# Fitting a helical minibinder to a transhydrogenase-like protein

The surface to be covered is a patch of β-strands and adjoining loops on an NAD/NADP transhydrogenase alpha subunit-like protein from Azospirillum. The binder is a helical protein of 73 residues.

Target sequence: MKTFILSDDAMGRPSAVLPAPTTTFTIVLSPGQAKMAPVPTGARVVLFSASAPFWARIGETAAVPTADVLDGNGPEANPVARALEGASLIGLAAASACAVSLSFYR

Starting binder sequence: HSRMELIKEAFEKFKSKMSSEYQNHVDILRHYIKEAEEHGKDELLRRIREAKKKFDEDTKEPIDQLIRDVENV

Computed backbone of the complex, before any changes:
């Protein structure tokens, strides 16, 4: 029998689920709108959940692409989880009305 | 539609975009101020400076778009 392999927490113990997030923000975007969200102090990871498709960039502004973006710095479509690596802001954009939930972890 | 109606339309789009950018920036700064006791003045200034840089980047396009819209009337 194979078991689900869990990653260890900071104390070397397996964790079956993520704990409650340290901070949650909601950003409401109108169609075509872009906004930025602050990264709370000490946050190292963000989880995204949204009511509609959205685009995100860690540490930079985002926009809904209207042309090819081949400079290596394009926004990500519907990211799920990302390390923040010291960023203080997250850029968000959506083509349709969209509420984006951001769950932060230290 | 007259040329003036088209120009007024372009300006209303510009106002809406700029108002949205301004409010978003204020909300971000409000959160940083709320956290200031936790991380202190130097980190607050770093975050404000970074936010200013992104706001400056974000506000260039609405102005450029207004210019293009008026040019095309």
């Amino acid at each position: 029998m194979k078991t689900f392999i869990l990653s260890d927490d900071a104390m070397g113990r397996p964790s079956a689920v993520l704990p409650a997030p340290t901070t949650t923000f909601t950003i409401v975007l109108s169609p075509g709108q872009a906004k930025m969200a602050p990264v709370p102090t000490g946050a190292r990871v963000v989880l995204f959940s949204a009511s509609a498709p959205f685009w995100a960039r860690i540490g930079e502004t985002a926009a809904v692409p209207t042309a090819d973006v081949l400079d290596g710095n394009g926004p990500e479509a519907n990211p799920v989880a990302r390390a923040l690596e010291g960023a203080s802001l997250i850029g968000l954009a959506a083509a349709s009305a969209c509420a984006v939930s951001l769950s932060f972890y230290r | 539609h007259s040329r003036m109606e088209l120009i007024k339309e372009a300006f209303e789009k510009f106002k809406s975009k700029m108002s949205s950018e301004y409010q978003n920036h204020v909300d971000i700064l409000r959160h940083y101020i709320k956290e200031a006791e936790e991380h202190g003045k130097d980190e607050l200034l770093r975050r404000i400076r970074e936010a200013k840089k992104k706001f400056d980047e974000d506000t260039k396009e609405p102005i450029d778009q207004l210019i293009r819209d008026v040019e095309n009337v």

On the target, the strands contribute residues such as Phe25, Met36, Pro38 and Leu89, and the loops add Pro40, Thr41, Glu60, Ser88 and Arg106. Every structure and binding outcome here is a prediction, with no laboratory measurement behind it.

Each design is made from the best design so far and compared with it, and all substitutions are in the binder. The starting sequence cannot be placed on the target with confidence.

## Along helix 2 and into helix 3

The first design, I28T+Y32M, is computed to be unfavorable. The two positions lie a turn apart on helix 2, where threonine makes one side chain smaller and more polar, and methionine replaces a ring with a flexible chain. The binder's placement remains uncertain, and the two effects cannot be separated.

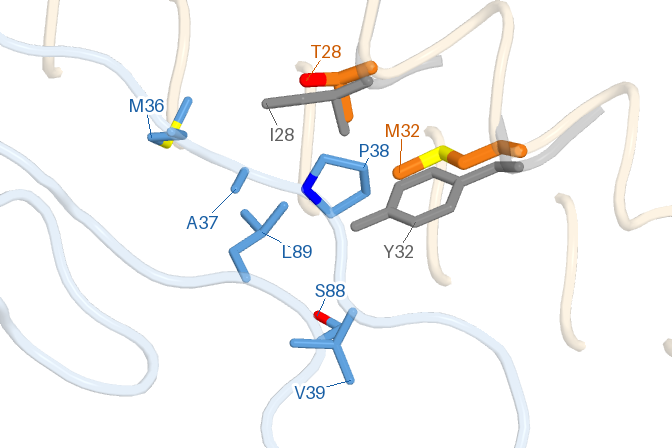
I28T+Y32M near target Met36, Pro38, Ser88 and Leu89, with old side chains in gray, new ones in orange and target residues in blue. These views use one predicted model apiece and draw its polar contacts as dashes; a bond that most other predictions lack is treated as absent in the text.

N24A, earlier in the same helix, is predicted to be harmful. Alanine suits a helix but lacks asparagine's amide, which can both donate and accept hydrogen bonds. Neither version docks reliably, so no particular lost bond can be blamed.

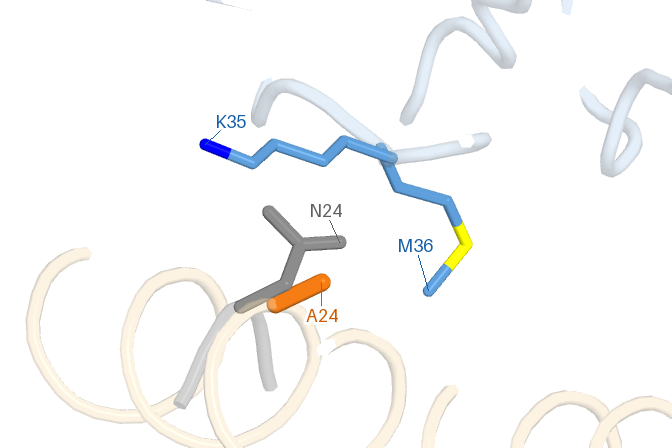
N24A beside target Lys35 and Met36.

With I28L, the prediction is essentially unchanged. Leucine keeps the size and hydrophobicity of isoleucine while moving the branch outward. It brings no clearer placement, and Ile28 stays.

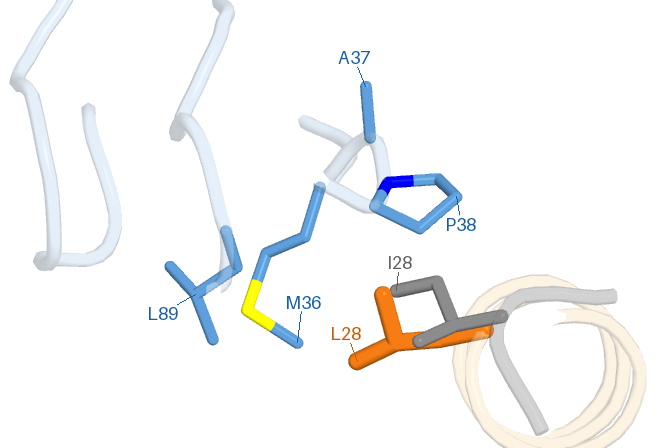
I28L with target Met36, Ala37, Pro38 and Leu89.

E35V+R47F is expected to hurt. The pair replaces charged side chains on helices 2 and 3 with hydrophobic ones, giving up their hydrogen-bonding groups. That may matter, but there are no dependable contacts to show it.

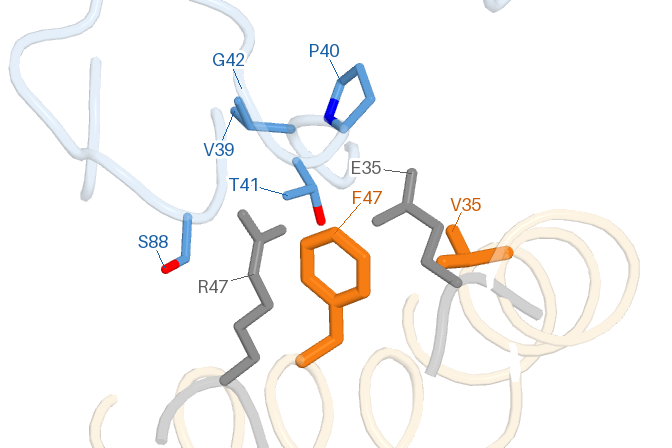
E35V+R47F near target Val39, Pro40, Thr41 and Ser88.

The N24Q design is expected to be a weaker binder. Glutamine retains the amide but holds it one carbon farther from the helix. Although the docking is still unresolved, this result and the one for alanine suggest that both the amide and its reach matter.

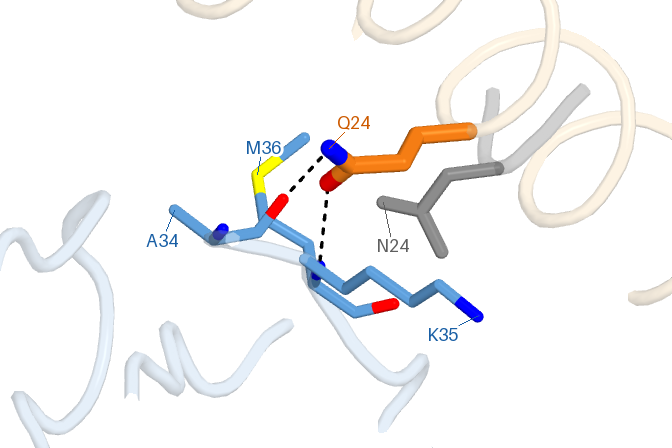
N24Q with target Ala34, Lys35 and Met36.

I28H is computed to be unfavorable. A polar ring replaces a branched hydrocarbon, again without a well-defined complex. Since leucine is tolerated, position 28 may prefer an aliphatic side chain.

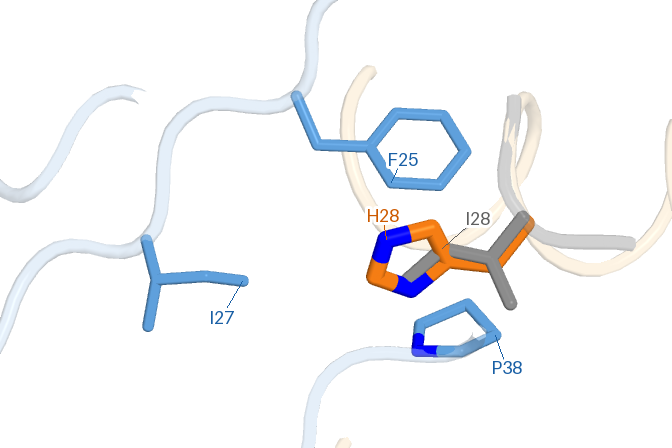
I28H near target Phe25, Ile27 and Pro38, with the old binder laid onto the new pose.

Y32K+R46I is predicted to be harmful. Helix 2 trades an aromatic ring for a positive charge, while helix 3 trades a positive charge for a hydrophobic group. No reliable binding geometry emerges to tell which change is responsible.

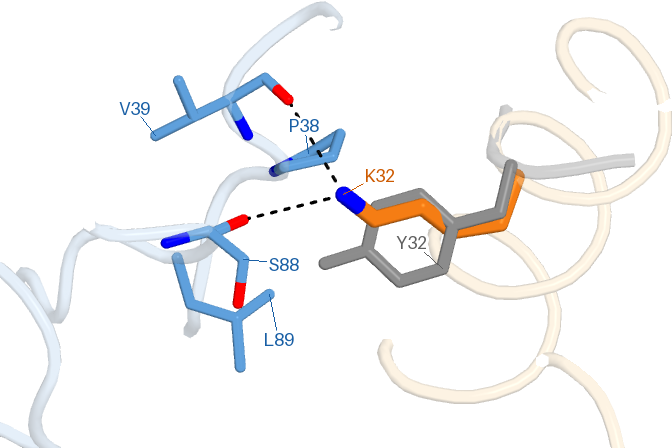
Y32K beside target Pro38, Val39, Ser88 and Leu89.

E35K+E38P is expected to weaken binding. Two acidic residues leave helix 2, one replaced by the opposite charge and the other by proline, which cannot donate a helical backbone hydrogen bond. Either could be costly, and the unsettled model does not distinguish them.

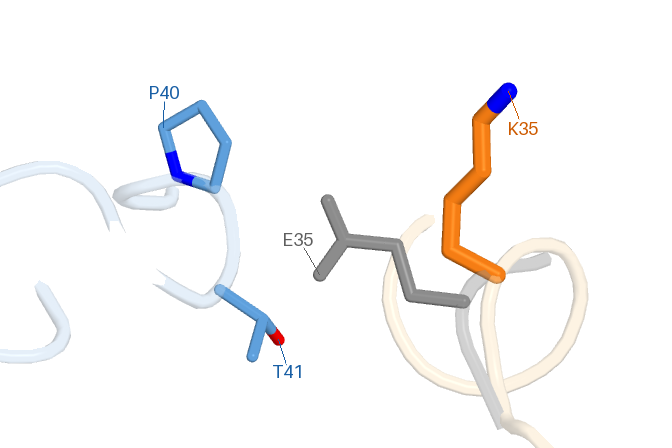
E35K next to target Pro40 and Thr41.

## The flanks of the interface

With H39S, the modelled interface improves, and this becomes the best design so far. The binder now takes up a credible position on the target. Ser39, toward the end of helix 2, only grazes target Thr41, so its own contact hardly explains the gain. Removing the bulkier histidine may let the helix settle against that loop.

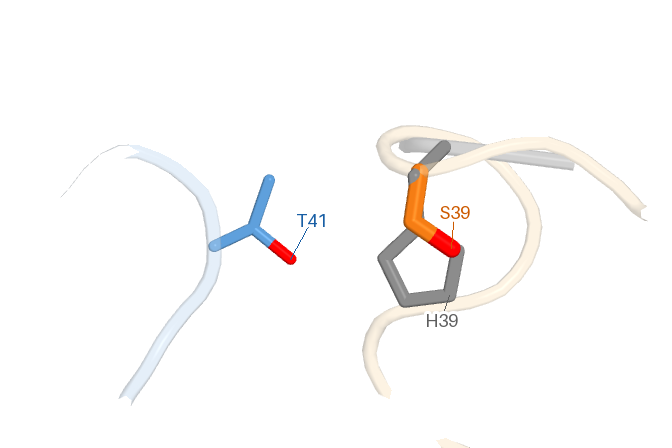
H39S beside target Thr41.

On this new background, I28W is expected to hurt. Binder Ile28 rests against target Met36 and Pro38, whereas with tryptophan the binder no longer docks convincingly. The large indole probably cannot fit a space that suits a compact aliphatic group, so isoleucine is kept.

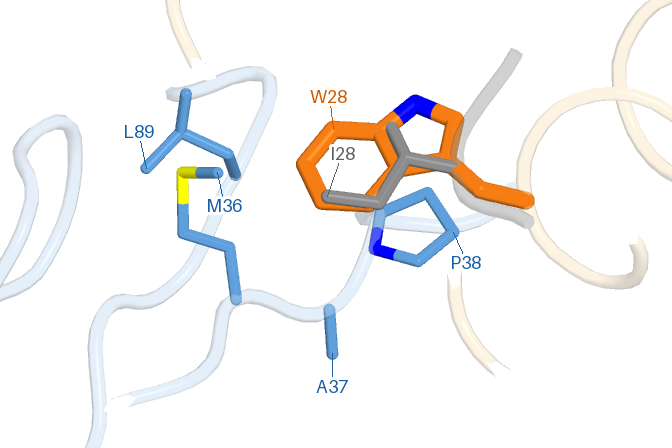
I28W with target Met36, Ala37, Pro38 and Leu89.

N24L+K54D is computed to be strongly unfavorable, and the defined placement is lost. Before the change, binder Asn24 lies against target Lys35 and Met36 and hydrogen-bonds to the Met36 backbone. Binder Lys54, on helix 3, touches target Met36, Glu60, Thr61 and Leu89 and forms a salt bridge with Glu60.

Leucine's side chain cannot make the hydrogen bond, and aspartate would bring a negative charge toward Glu60. Both are plausible causes, though their shares are unknown. The backbone bond also offers a reason for the earlier results at position 24, since alanine has no amide and glutamine may overreach.

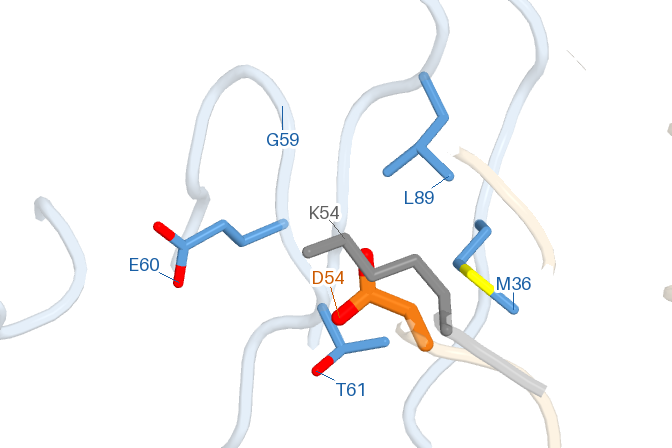
K54D among target Met36, Gly59, Glu60, Thr61 and Leu89.

## The face of helix 2 at positions 31, 32 and 35

H31Y is predicted to be helpful and is carried forward with Ser39. Binder His31 contacts target Phe25 and Pro38, and tyrosine keeps these partners while extending to Pro40. Aromatic faces stack well against proline rings, so the larger side chain likely covers this nonpolar patch more fully. Meanwhile, binder Arg47 gives up its packing against target Thr41 and gains a hydrogen bond to the backbone of target Val39.

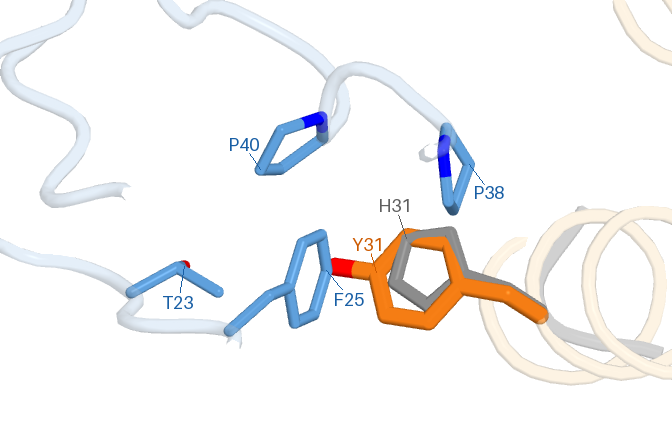
H31Y with target Thr23, Phe25, Pro38 and Pro40.

E35D is predicted to be harmless, but it offers no clear gain and is not kept at this step. Binder Glu35 hydrogen-bonds to both the backbone and side chain of target Thr41, and the shorter aspartate does the same. Glutamate's packing against target Pro40 and Thr41 disappears, while binder Ser39 comes to rest on Thr41. The carboxylate's bonds seem to matter more than the chain carrying it.

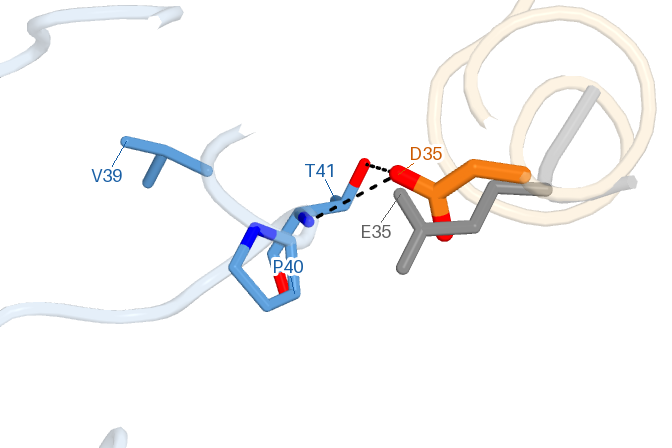
E35D near target Val39, Pro40 and Thr41.

With Y31L+Y32L, the modelled interface deteriorates. Binder Leu31 still meets target Phe25 and Pro38 but falls short of Pro40. Binder Tyr32 has been lying against target Pro38 and hydrogen-bonding to the backbone of target Ser88, whereas Leu32 makes no lasting contact.

The binder also shifts. Its Ile28 reaches target Leu89 and its Phe55 reaches target Met36, but its Glu38 loses contact with target Thr41 and a salt bridge to target Arg106. A hydrogen bond from binder Ser20 to target Gln33 goes too. Leucines appear to be poor substitutes for this pair of rings, though neither is examined alone.

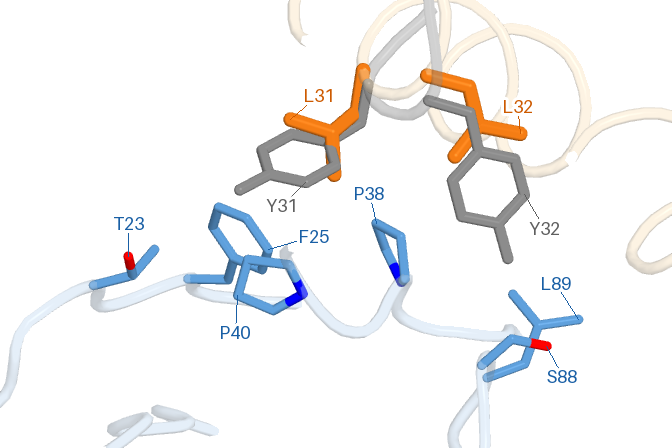
Y31L+Y32L near target Phe25, Pro38, Pro40, Ser88 and Leu89.

Y32F+E35D is expected to be a much stronger binder and becomes the best design so far. Without the tyrosine hydroxyl, binder Phe32 gives up the backbone hydrogen bond and instead nestles against target Pro38, Ser88 and Leu89. Binder Asp35 keeps the hydrogen bonds to target Thr41 and lies against that residue, though no longer against Pro40.

Elsewhere on the binder, Ile28 gains target Leu89, Ser39 meets target Thr41, and Arg46 hydrogen-bonds to target Ser88. Binder Ser20 loses its bond to target Gln33, and binder Lys54 stops packing against target Glu60 and Thr61, although its salt bridge survives.

Because E35D alone makes little difference on the same background, Y32F is the likely source of the gain, possibly in cooperation with the shorter acid. A ring without a hydroxyl may sit more snugly between Pro38 and Leu89 of the target.

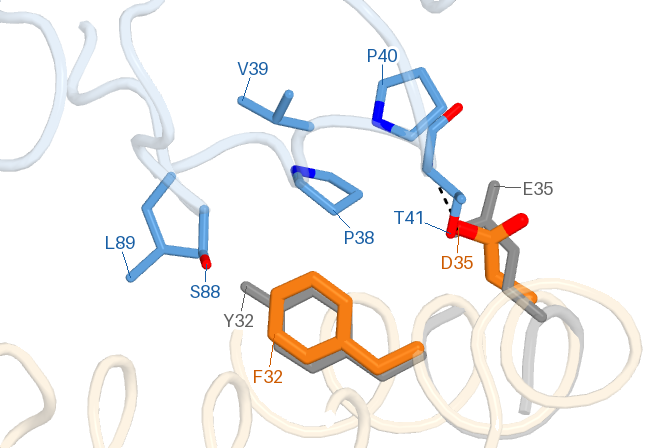
Y32F+E35D with target Pro38, Pro40, Thr41, Ser88 and Leu89.

## The periphery and position 28

S2T is computed to be neutral and is not adopted. The position lies in a loop at the binder's amino terminus, where neither serine nor threonine holds any persistent contact with the target. An extra methyl group there has little to act on.

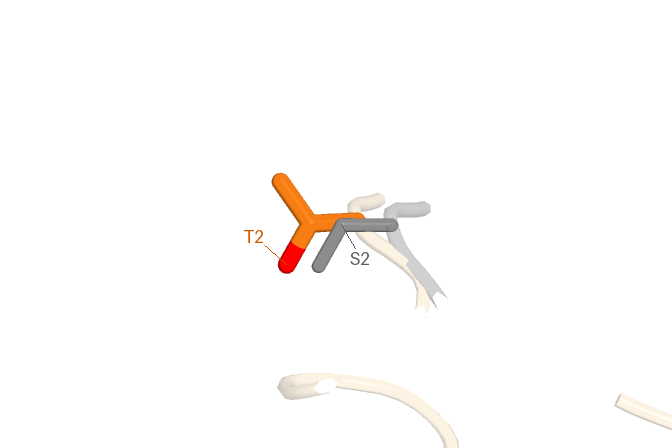
S2T, with no target residue close enough to be drawn.

I28V+V70I is expected neither to help nor to hurt, so the best design so far stands. Binder Val28 retains target Met36 and Pro38 but no longer reaches Leu89, and binder Lys54 loses its contact with Met36. Position 70, on helix 4, has no stable partner on the target with either side chain. Position 28 therefore seems to tolerate a slightly smaller aliphatic group.

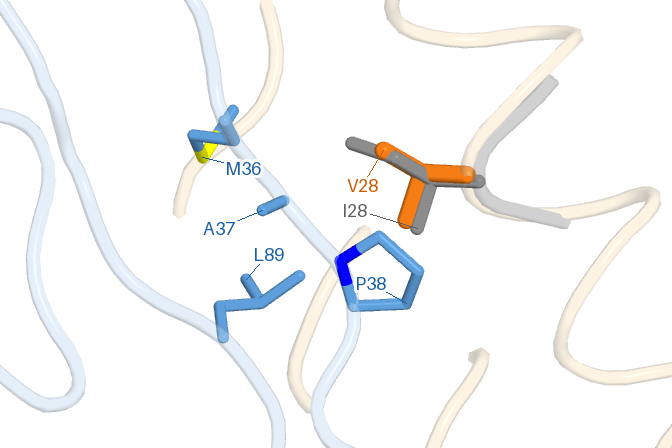
I28V beside target Met36, Ala37, Pro38 and Leu89.

## What this target wants from a binder

The best design overall carries H31Y+Y32F+E35D+H39S. It has a confidently modelled interface and is predicted to be a much stronger binder than the starting sequence.

Final binder sequence: HSRMELIKEAFEKFKSKMSSEYQNHVDILRYFIKDAEESGKDELLRRIREAKKKFDEDTKEPIDQLIRDVENV

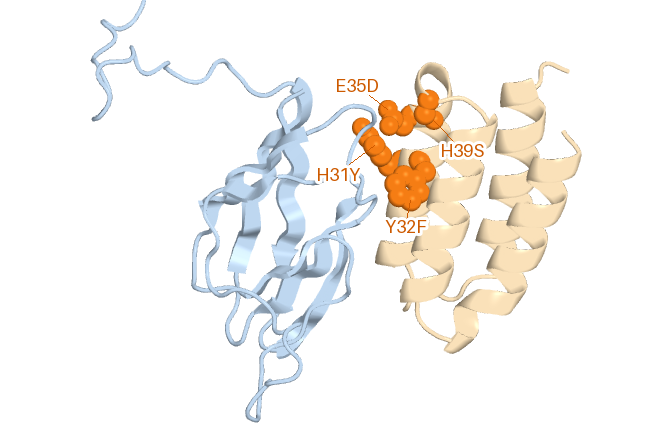
The whole final complex, with the target in pale blue, the binder in pale orange and side chains that differ from the start as orange spheres.

The predictions favor a hydrophobic center on helix 2, gathered around target Pro38. Binder position 28 suits a medium-sized aliphatic side chain against target Met36, Pro38 and Leu89. Position 31 does best with tyrosine, spanning target Phe25, Pro38 and Pro40, and position 32 with phenylalanine beside target Ser88 and Leu89. Binder Phe55 adds further cover over target Met36.

Around that center, the models favor well-placed polar groups. These are asparagine at binder position 24 for the target Met36 backbone, an acid at 35 for target Thr41, and a small serine at 39. The final model also pairs binder Glu38 with target Arg106 and binder Lys54 with target Glu60. Binder Arg46 and Glu50 hydrogen-bond to target Ser88, and binder Arg47 to target Val39 and Thr41. None of these five binder residues is varied alone, so their individual worth is uncertain.

The predictions argue against histidine or tryptophan at binder position 28, against replacing Asn24, and against returning to histidine at 31 or 39. On the weaker evidence of paired substitutions, they also discourage removing the aromatic rings at 31 and 32, putting proline in helix 2, and removing or reversing the charges that face the target's loops.